Refining an antibody Fv against an archaeal mechanosensitive channel

Our target was a mechanosensitive ion channel from a Methanosarcinales archaeon, or possibly one domain of it, with this sequence: MGAVALAVKDALGDAVAGISLLVDRHFNIGEEIETMKYKGEIIDVTLRKTRLKIDDGTIVVLPNGKIDSSGWVLHEKDTDTDT

The binder was an antibody Fv, and it started out like this: VH: QVQLPESGPRLVKPSETLSLTCSVSGESISDGFYFWTWIRQHPGKGLEWIGNIDESESTFYSPSLKTRLTISIDTSKNQFYLRLNSATAADTAVYYCARLDLDYDDDRGPYSAIDVWGQGTTVTVSS VL: DIVMTQSPLSLPVTPGEPASISCRSSQSLLFTPNNTDLDWYLQKPGQSPQLLIYLVSGRFSGVPDRFSGSGSGTYFTLKISRVEAEDVGVYYCMQDRERPYTFGQGTKVEIK

Folding the sequences together gives this model.
């Protein structure tokens, strides 16, 4: 009972937060954000998860509910070529 | 009651590799969102952040050590590791493993802090 | 890198008296308008560091209410309202606003 109820509650919270992020006009694929001590480009957003590509090319998968509760910062995208 | 004992050789010869293990007990290293962290303290000096690693094996290194440093994680053994190549006397220090936790304060909002520290292990680099 | 500068570096105190330690960062530690990434740690003699204060002013679990933190932007203060013998040790401020995370030099608090 308790373990199953906790799992369902957690999944539902993530789904609600994912919808909230999906409708945010500034939370989009291609944007550079900072959240949960990561800084990277959003490359995919699903109902429950967001994928960030960070500096070394690693893709970090973050729960949308945790992003929402941790807060996030939108950075202006750098349009210059890295050299 | 999470504990983070450090282990590894206490004496390392110059030019050799300094290797340490942090064994996480009291929780699974793959649960939650933590940064598994190495910090060192030089004799008579303050604390220096070395780097950290998350469950997804994303690594973040101090720029001053980056060229010699490898931090790795083995979730099946519930351990994370420090390797520092080409050791010198300047690497003599007490080494701590630590947990950077992401949490929430009802009044102040989200935060991160090092809420668990290992006991520390002294590593001496000497010929 | 964000440089953290503590003052004083040595603080002899008399038990029962107040103590104050300052910490200055070379850049703002603000993450969001209501969130500043400044923490305080205490390393008692012979022990590992332990968390005292998070987010400038939040007391970690088990930390006595004689400890208080304040400040904003680039200047922060840790106060001990009445110093006790068990409060001796080295106090460090730390920023985790951006990597590499950095500590102040430490302030050694000791009984006169």

The site took in target residues E34 to Y38, parts of the stretch from I54 to P63, the helical residues K66, S69 and S70, and G71 to V73. I'll number each chain sequentially, without an antibody numbering scheme, and mark binder residues VH or VL. Every structure and every change in binding you'll hear about was computed, and none was measured.

We begin with VH Y104F, in CDR-H3. The starting antibody could not be placed reliably on the target, so the tyrosine's contacts were unknown. If this replacement were made, the prediction said, binding would probably improve, and the mutant became the parent sequence, the one that further changes were built on. A credible complex now appeared, yet the phenylalanine made no lasting contact with the target. Perhaps losing the hydroxyl changed how the loop sat.

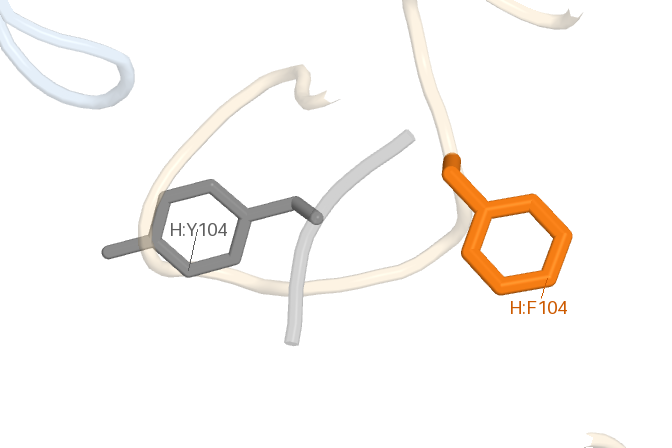
VH Y104F, with the old side chain in gray overlaid on the new in orange, and no target residue near enough to appear in blue. Dashes in these pictures mark polar contacts in a single prediction; the description keeps to bonds found in a majority of the models.

VH L100M changed a CDR-H3 leucine that had no stable contact with the target. Judged against the parent sequence, it conferred greatly diminished predicted binding and was dropped. The mutant had no dependable binding position. Contacts didn't explain this, though the leucine may have supported the loop from within.

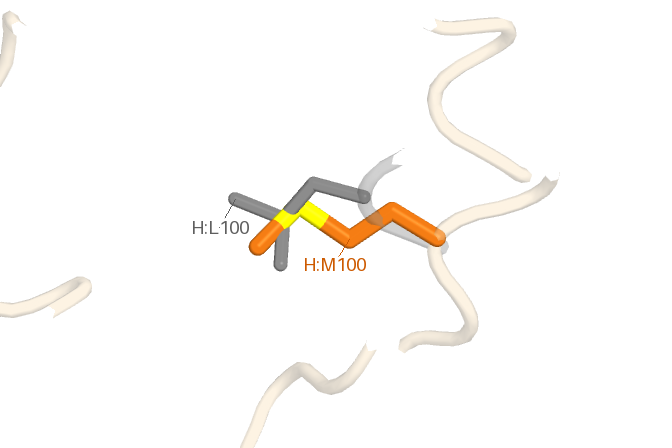
VH L100M, with no target residue close enough to draw.

In the same loop, VH S112Q replaced a serine that rested against target K37. Incorporating it was predicted to reduce affinity sharply, so the serine stayed. The model no longer settled on a complex, and I suspect glutamine was too long for the space beside that lysine.

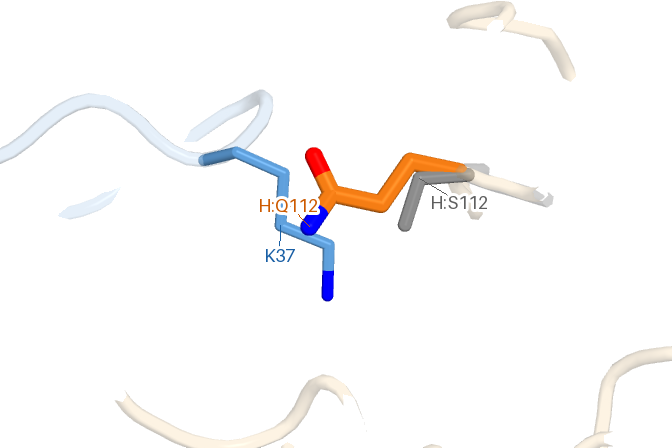
VH S112Q laid onto the parent's pose, beside target K37.

Next came VH L102I, where the CDR-H3 leucine lay against target K37 and Y38. This one was flagged as probably far looser than the parent sequence and set aside. No clear binding mode emerged. Isoleucine has the same size as leucine but branches nearer the backbone, which suggests that shape mattered here.

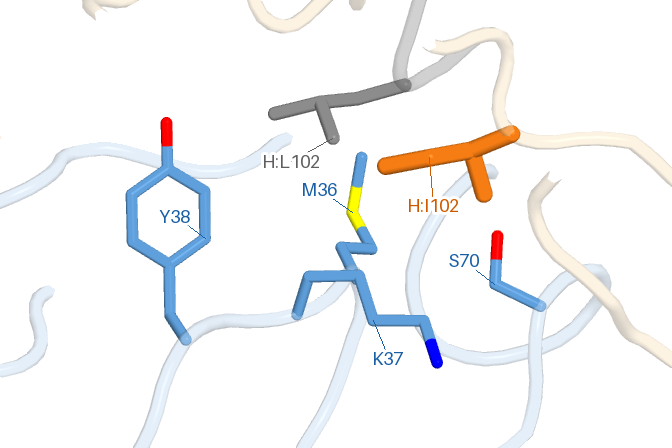
VH L102I with target M36, K37, Y38 and S70.

Over in CDR-H2, VH F60R replaced a phenylalanine that only grazed target I54. If arginine went in, binding was expected to improve, and this mutant became the parent sequence. The arginine just brushed target Y38 and I54. Elsewhere, VH S58 gained a hydrogen bond to target D56, while VL R99 lost one to the backbone of target K37. A positive side chain may have suited this acidic edge of the site better than an aromatic ring.

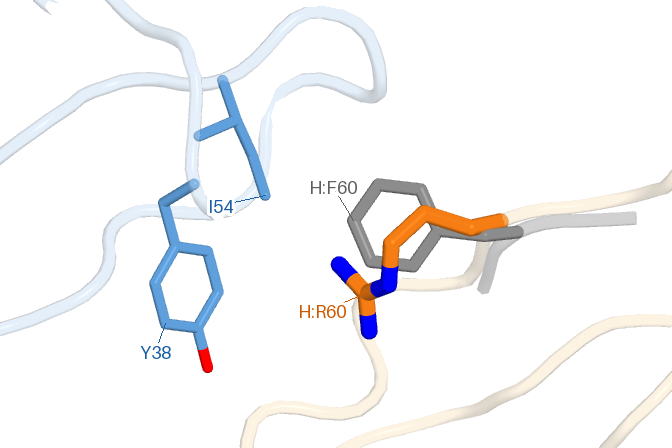
VH F60R with target Y38 and I54.

Back in CDR-H3, VH D103Y replaced an aspartate that lay against target K66 and formed a salt bridge with it. Compared with the parent sequence, it gave much weaker predicted binding and was not kept. The complex became uncertain. My reading is that, in the loop as it then stood, tyrosine could not make up for the lost charge pair.

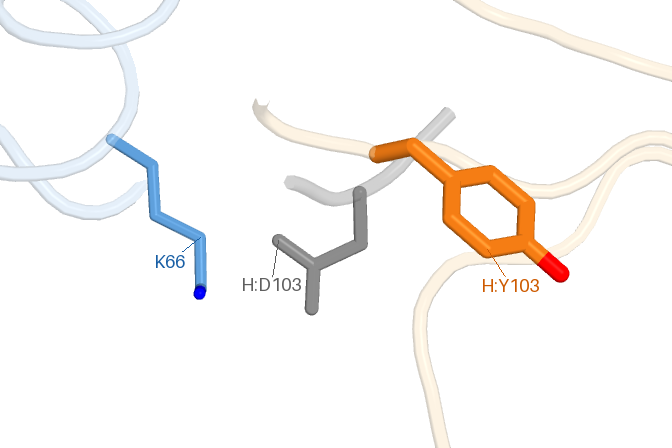
VH D103Y laid onto the parent's pose, beside target K66.

VL Y101L, in CDR-L3, changed a tyrosine in glancing contact with target K37. Incorporating it was predicted to reduce affinity, and the tyrosine stayed. The leucine made no persistent target contact, although VH R60 gained a salt bridge to target D55. The ring may have helped shape the surface around target K37.

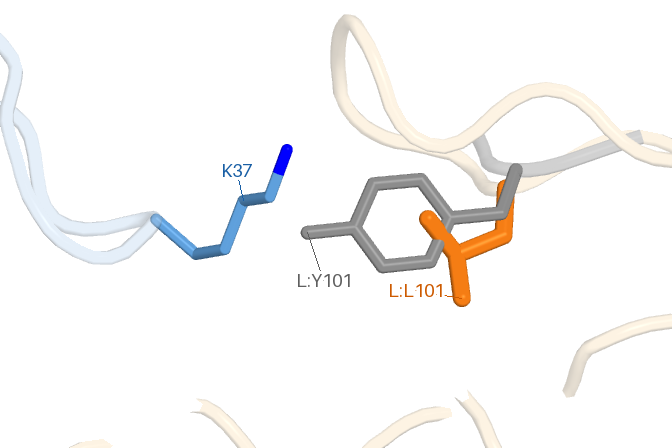
VL Y101L with target K37.

VL L29V shortened a CDR-L1 leucine that had no regular contact with the target. It came back as probably indistinguishable from the parent sequence in predicted binding, and was not adopted. Valine didn't engage the target either, so presumably either hydrophobic residue could serve the loop.

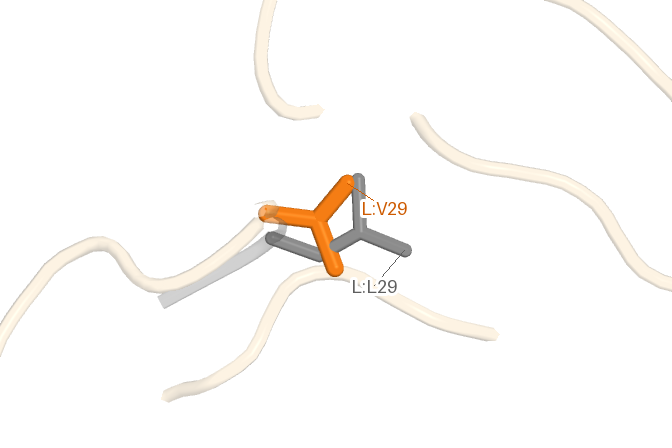
VL L29V, with no target residue close enough to draw.

With VH D54Y, in CDR-H2, the outgoing aspartate both touched target Y38 and hydrogen-bonded to it. Were this replacement made, modelled binding would be severely compromised, so the parent sequence stood. The antibody could no longer be placed with confidence. A bulky ring probably could not reproduce the short carboxylate's hydrogen bond.

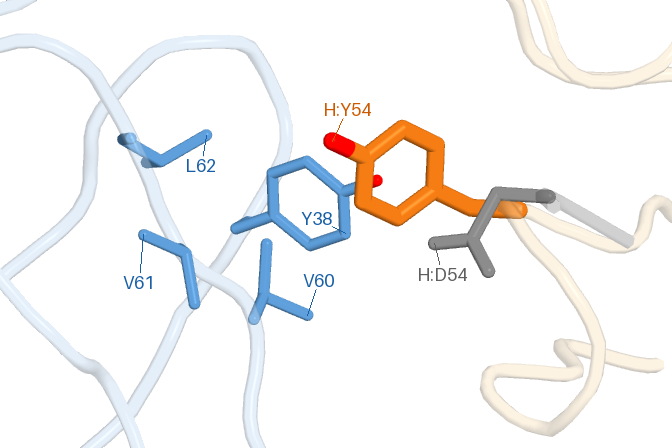
VH D54Y laid onto the parent's pose, with target Y38, V60, V61 and L62.

VH L102I then came up on the parent carrying VH R60, where the leucine leaned on target K37. Judged against that parent sequence, it conferred far poorer predicted binding and was again dropped. The isoleucine kept its contact with target K37, but VH F33 came away from target L62, and VL F31 from target W72. The altered branching may have disturbed the fit across the interface.

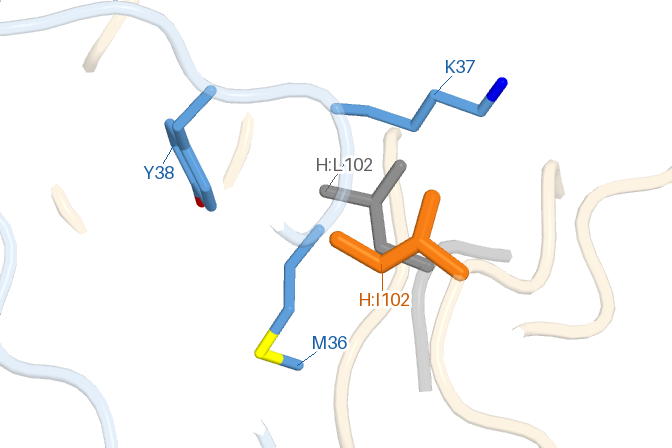
VH L102I with target M36, K37 and Y38.

VH F104L revisited the CDR-H3 phenylalanine, which still had no sustained target contact. Incorporating leucine was predicted to boost affinity, and this became the parent sequence. Leucine made no lasting contact either, so the interface offered no direct explanation. The progression from tyrosine to phenylalanine to leucine suggested that the loop preferred a smaller, nonpolar residue here.

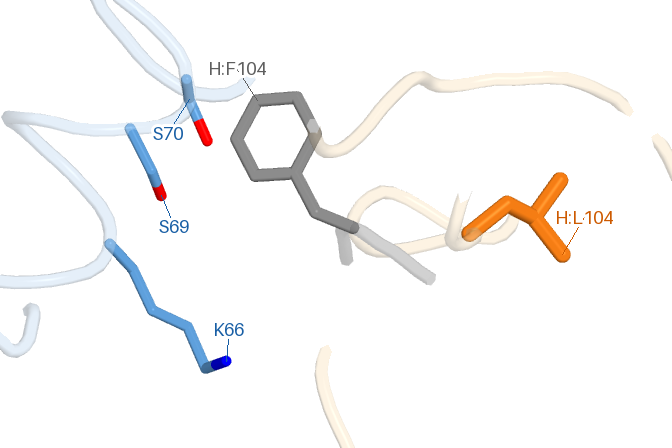
VH F104L with target K66, S69 and S70.

In CDR-L1, VL F31K replaced a ring that nestled against target E34, G71, W72 and V73. The prediction flagged it as probably much looser than the parent sequence, and it was discarded. The lysine lost those contacts and sat near the like charge of target K37, while VL D96 gained packing against that same target residue. Lost packing and charge repulsion probably both contributed.

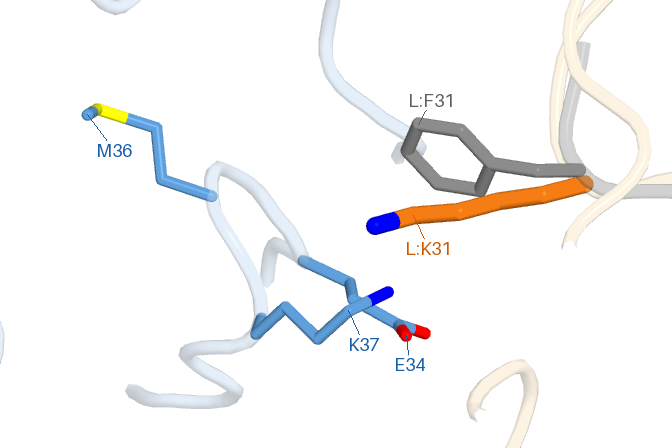
VL F31K, with the old binder laid onto the new pose, and target E34, M36 and K37.

VL F31L offered leucine in place of that same ring, with its contacts to target E34 and G71 to V73. If this replacement were made, predicted binding would suffer badly, so phenylalanine stayed. Leucine reached only target V73. Taken together, the two mutants suggested that this patch needed a broad aromatic face, and that hydrophobicity alone was not enough.

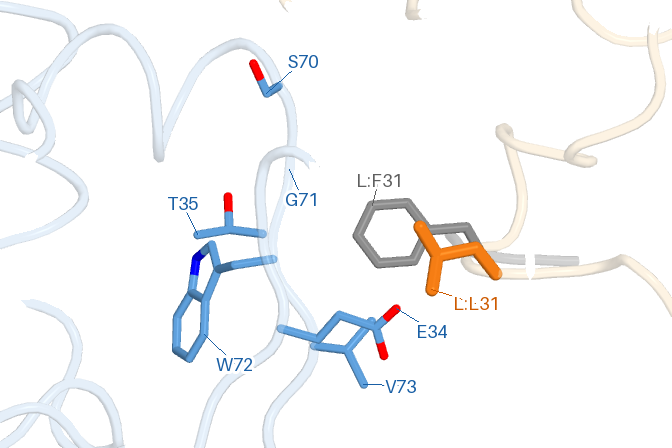
VL F31L with target E34, T35, S70, G71, W72 and V73.

VL D37E lengthened a CDR-L1 aspartate that formed a salt bridge with target K37. Set against the parent sequence, it conferred no real change in predicted binding and was not carried forward. Glutamate kept the bridge. VL D96 gained packing on target K37, VH S112 lost it, and VH F33 lost its contact with target L62. Apparently the extra length was tolerable with the charge preserved.

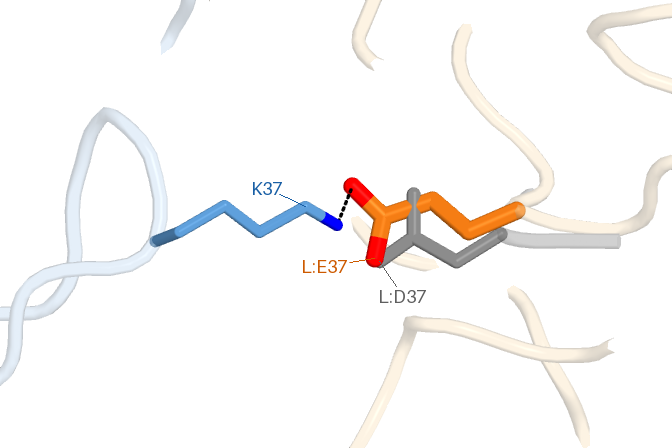
VL D37E with target K37.

VH D103Y was then made on the current parent, where the aspartate still touched target K66 and paired with its charge. Incorporating tyrosine was predicted to boost affinity, and the mutant became the parent sequence. The tyrosine lay against target M36 and K66 and hydrogen-bonded to target S69, while VH L102 regained contact with target Y38. In exchange, VH D54 lost its packing on target Y38, VH P110 its packing on target S70, and VH T59 its backbone hydrogen bond to target D56. Recall how poorly this replacement had fared before. The two parents differed only by VH F104L, so the smaller neighbor may have let the tyrosine settle into place.

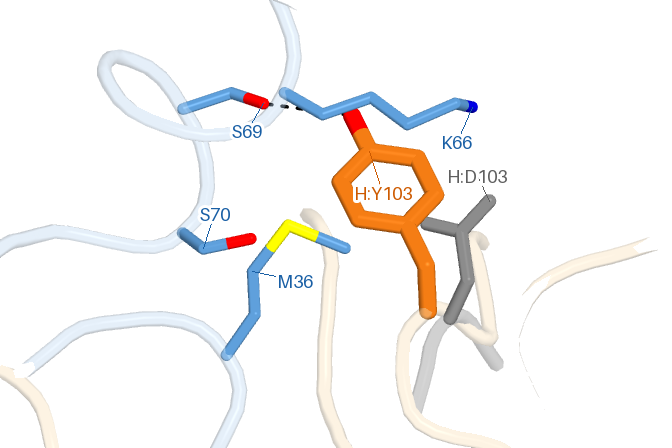
VH D103Y with target M36, K66, S69 and S70.

That mutant was the best design overall, carrying VH F60R, D103Y and Y104L with VL unchanged. It had a confidently modelled interface and was predicted to bind far better than the start. Here is its sequence: VH: QVQLPESGPRLVKPSETLSLTCSVSGESISDGFYFWTWIRQHPGKGLEWIGNIDESESTRYSPSLKTRLTISIDTSKNQFYLRLNSATAADTAVYYCARLDLYLDDDRGPYSAIDVWGQGTTVTVSS VL: DIVMTQSPLSLPVTPGEPASISCRSSQSLLFTPNNTDLDWYLQKPGQSPQLLIYLVSGRFSGVPDRFSGSGSGTYFTLKISRVEAEDVGVYYCMQDRERPYTFGQGTKVEIK

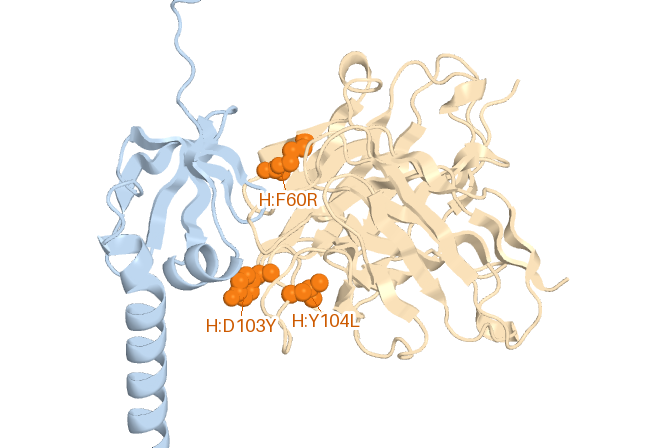
The final complex, with the target in pale blue, the binder in pale orange, and the side chains changed from the start as orange spheres.

So what did this target want from a binder? The predictions favored surrounding target K37, with acidic side chains at VL 37 and VL 96 and close packing from VH F35, VH L102 and a small VH S112. They favored an aromatic ring at VL 31 against target E34 and G71 to V73, and an aspartate at VH 54 to hydrogen-bond with target Y38. In the final model, VH F33 also covered target M36, L62, P63 and K66, and VL R97 paired with target E34, though neither was varied.

They also favored arginine at VH 60 and leucine at VH 104, and, with that leucine present, tyrosine at VH 103 against target M36, K66 and S69. They argued against lysine or leucine at VL 31, extra bulk at VH 54 or VH 112, and isoleucine at VH 102. And they favored leaving VH L100 and VL Y101 alone, even though those residues had little or no contact with the target.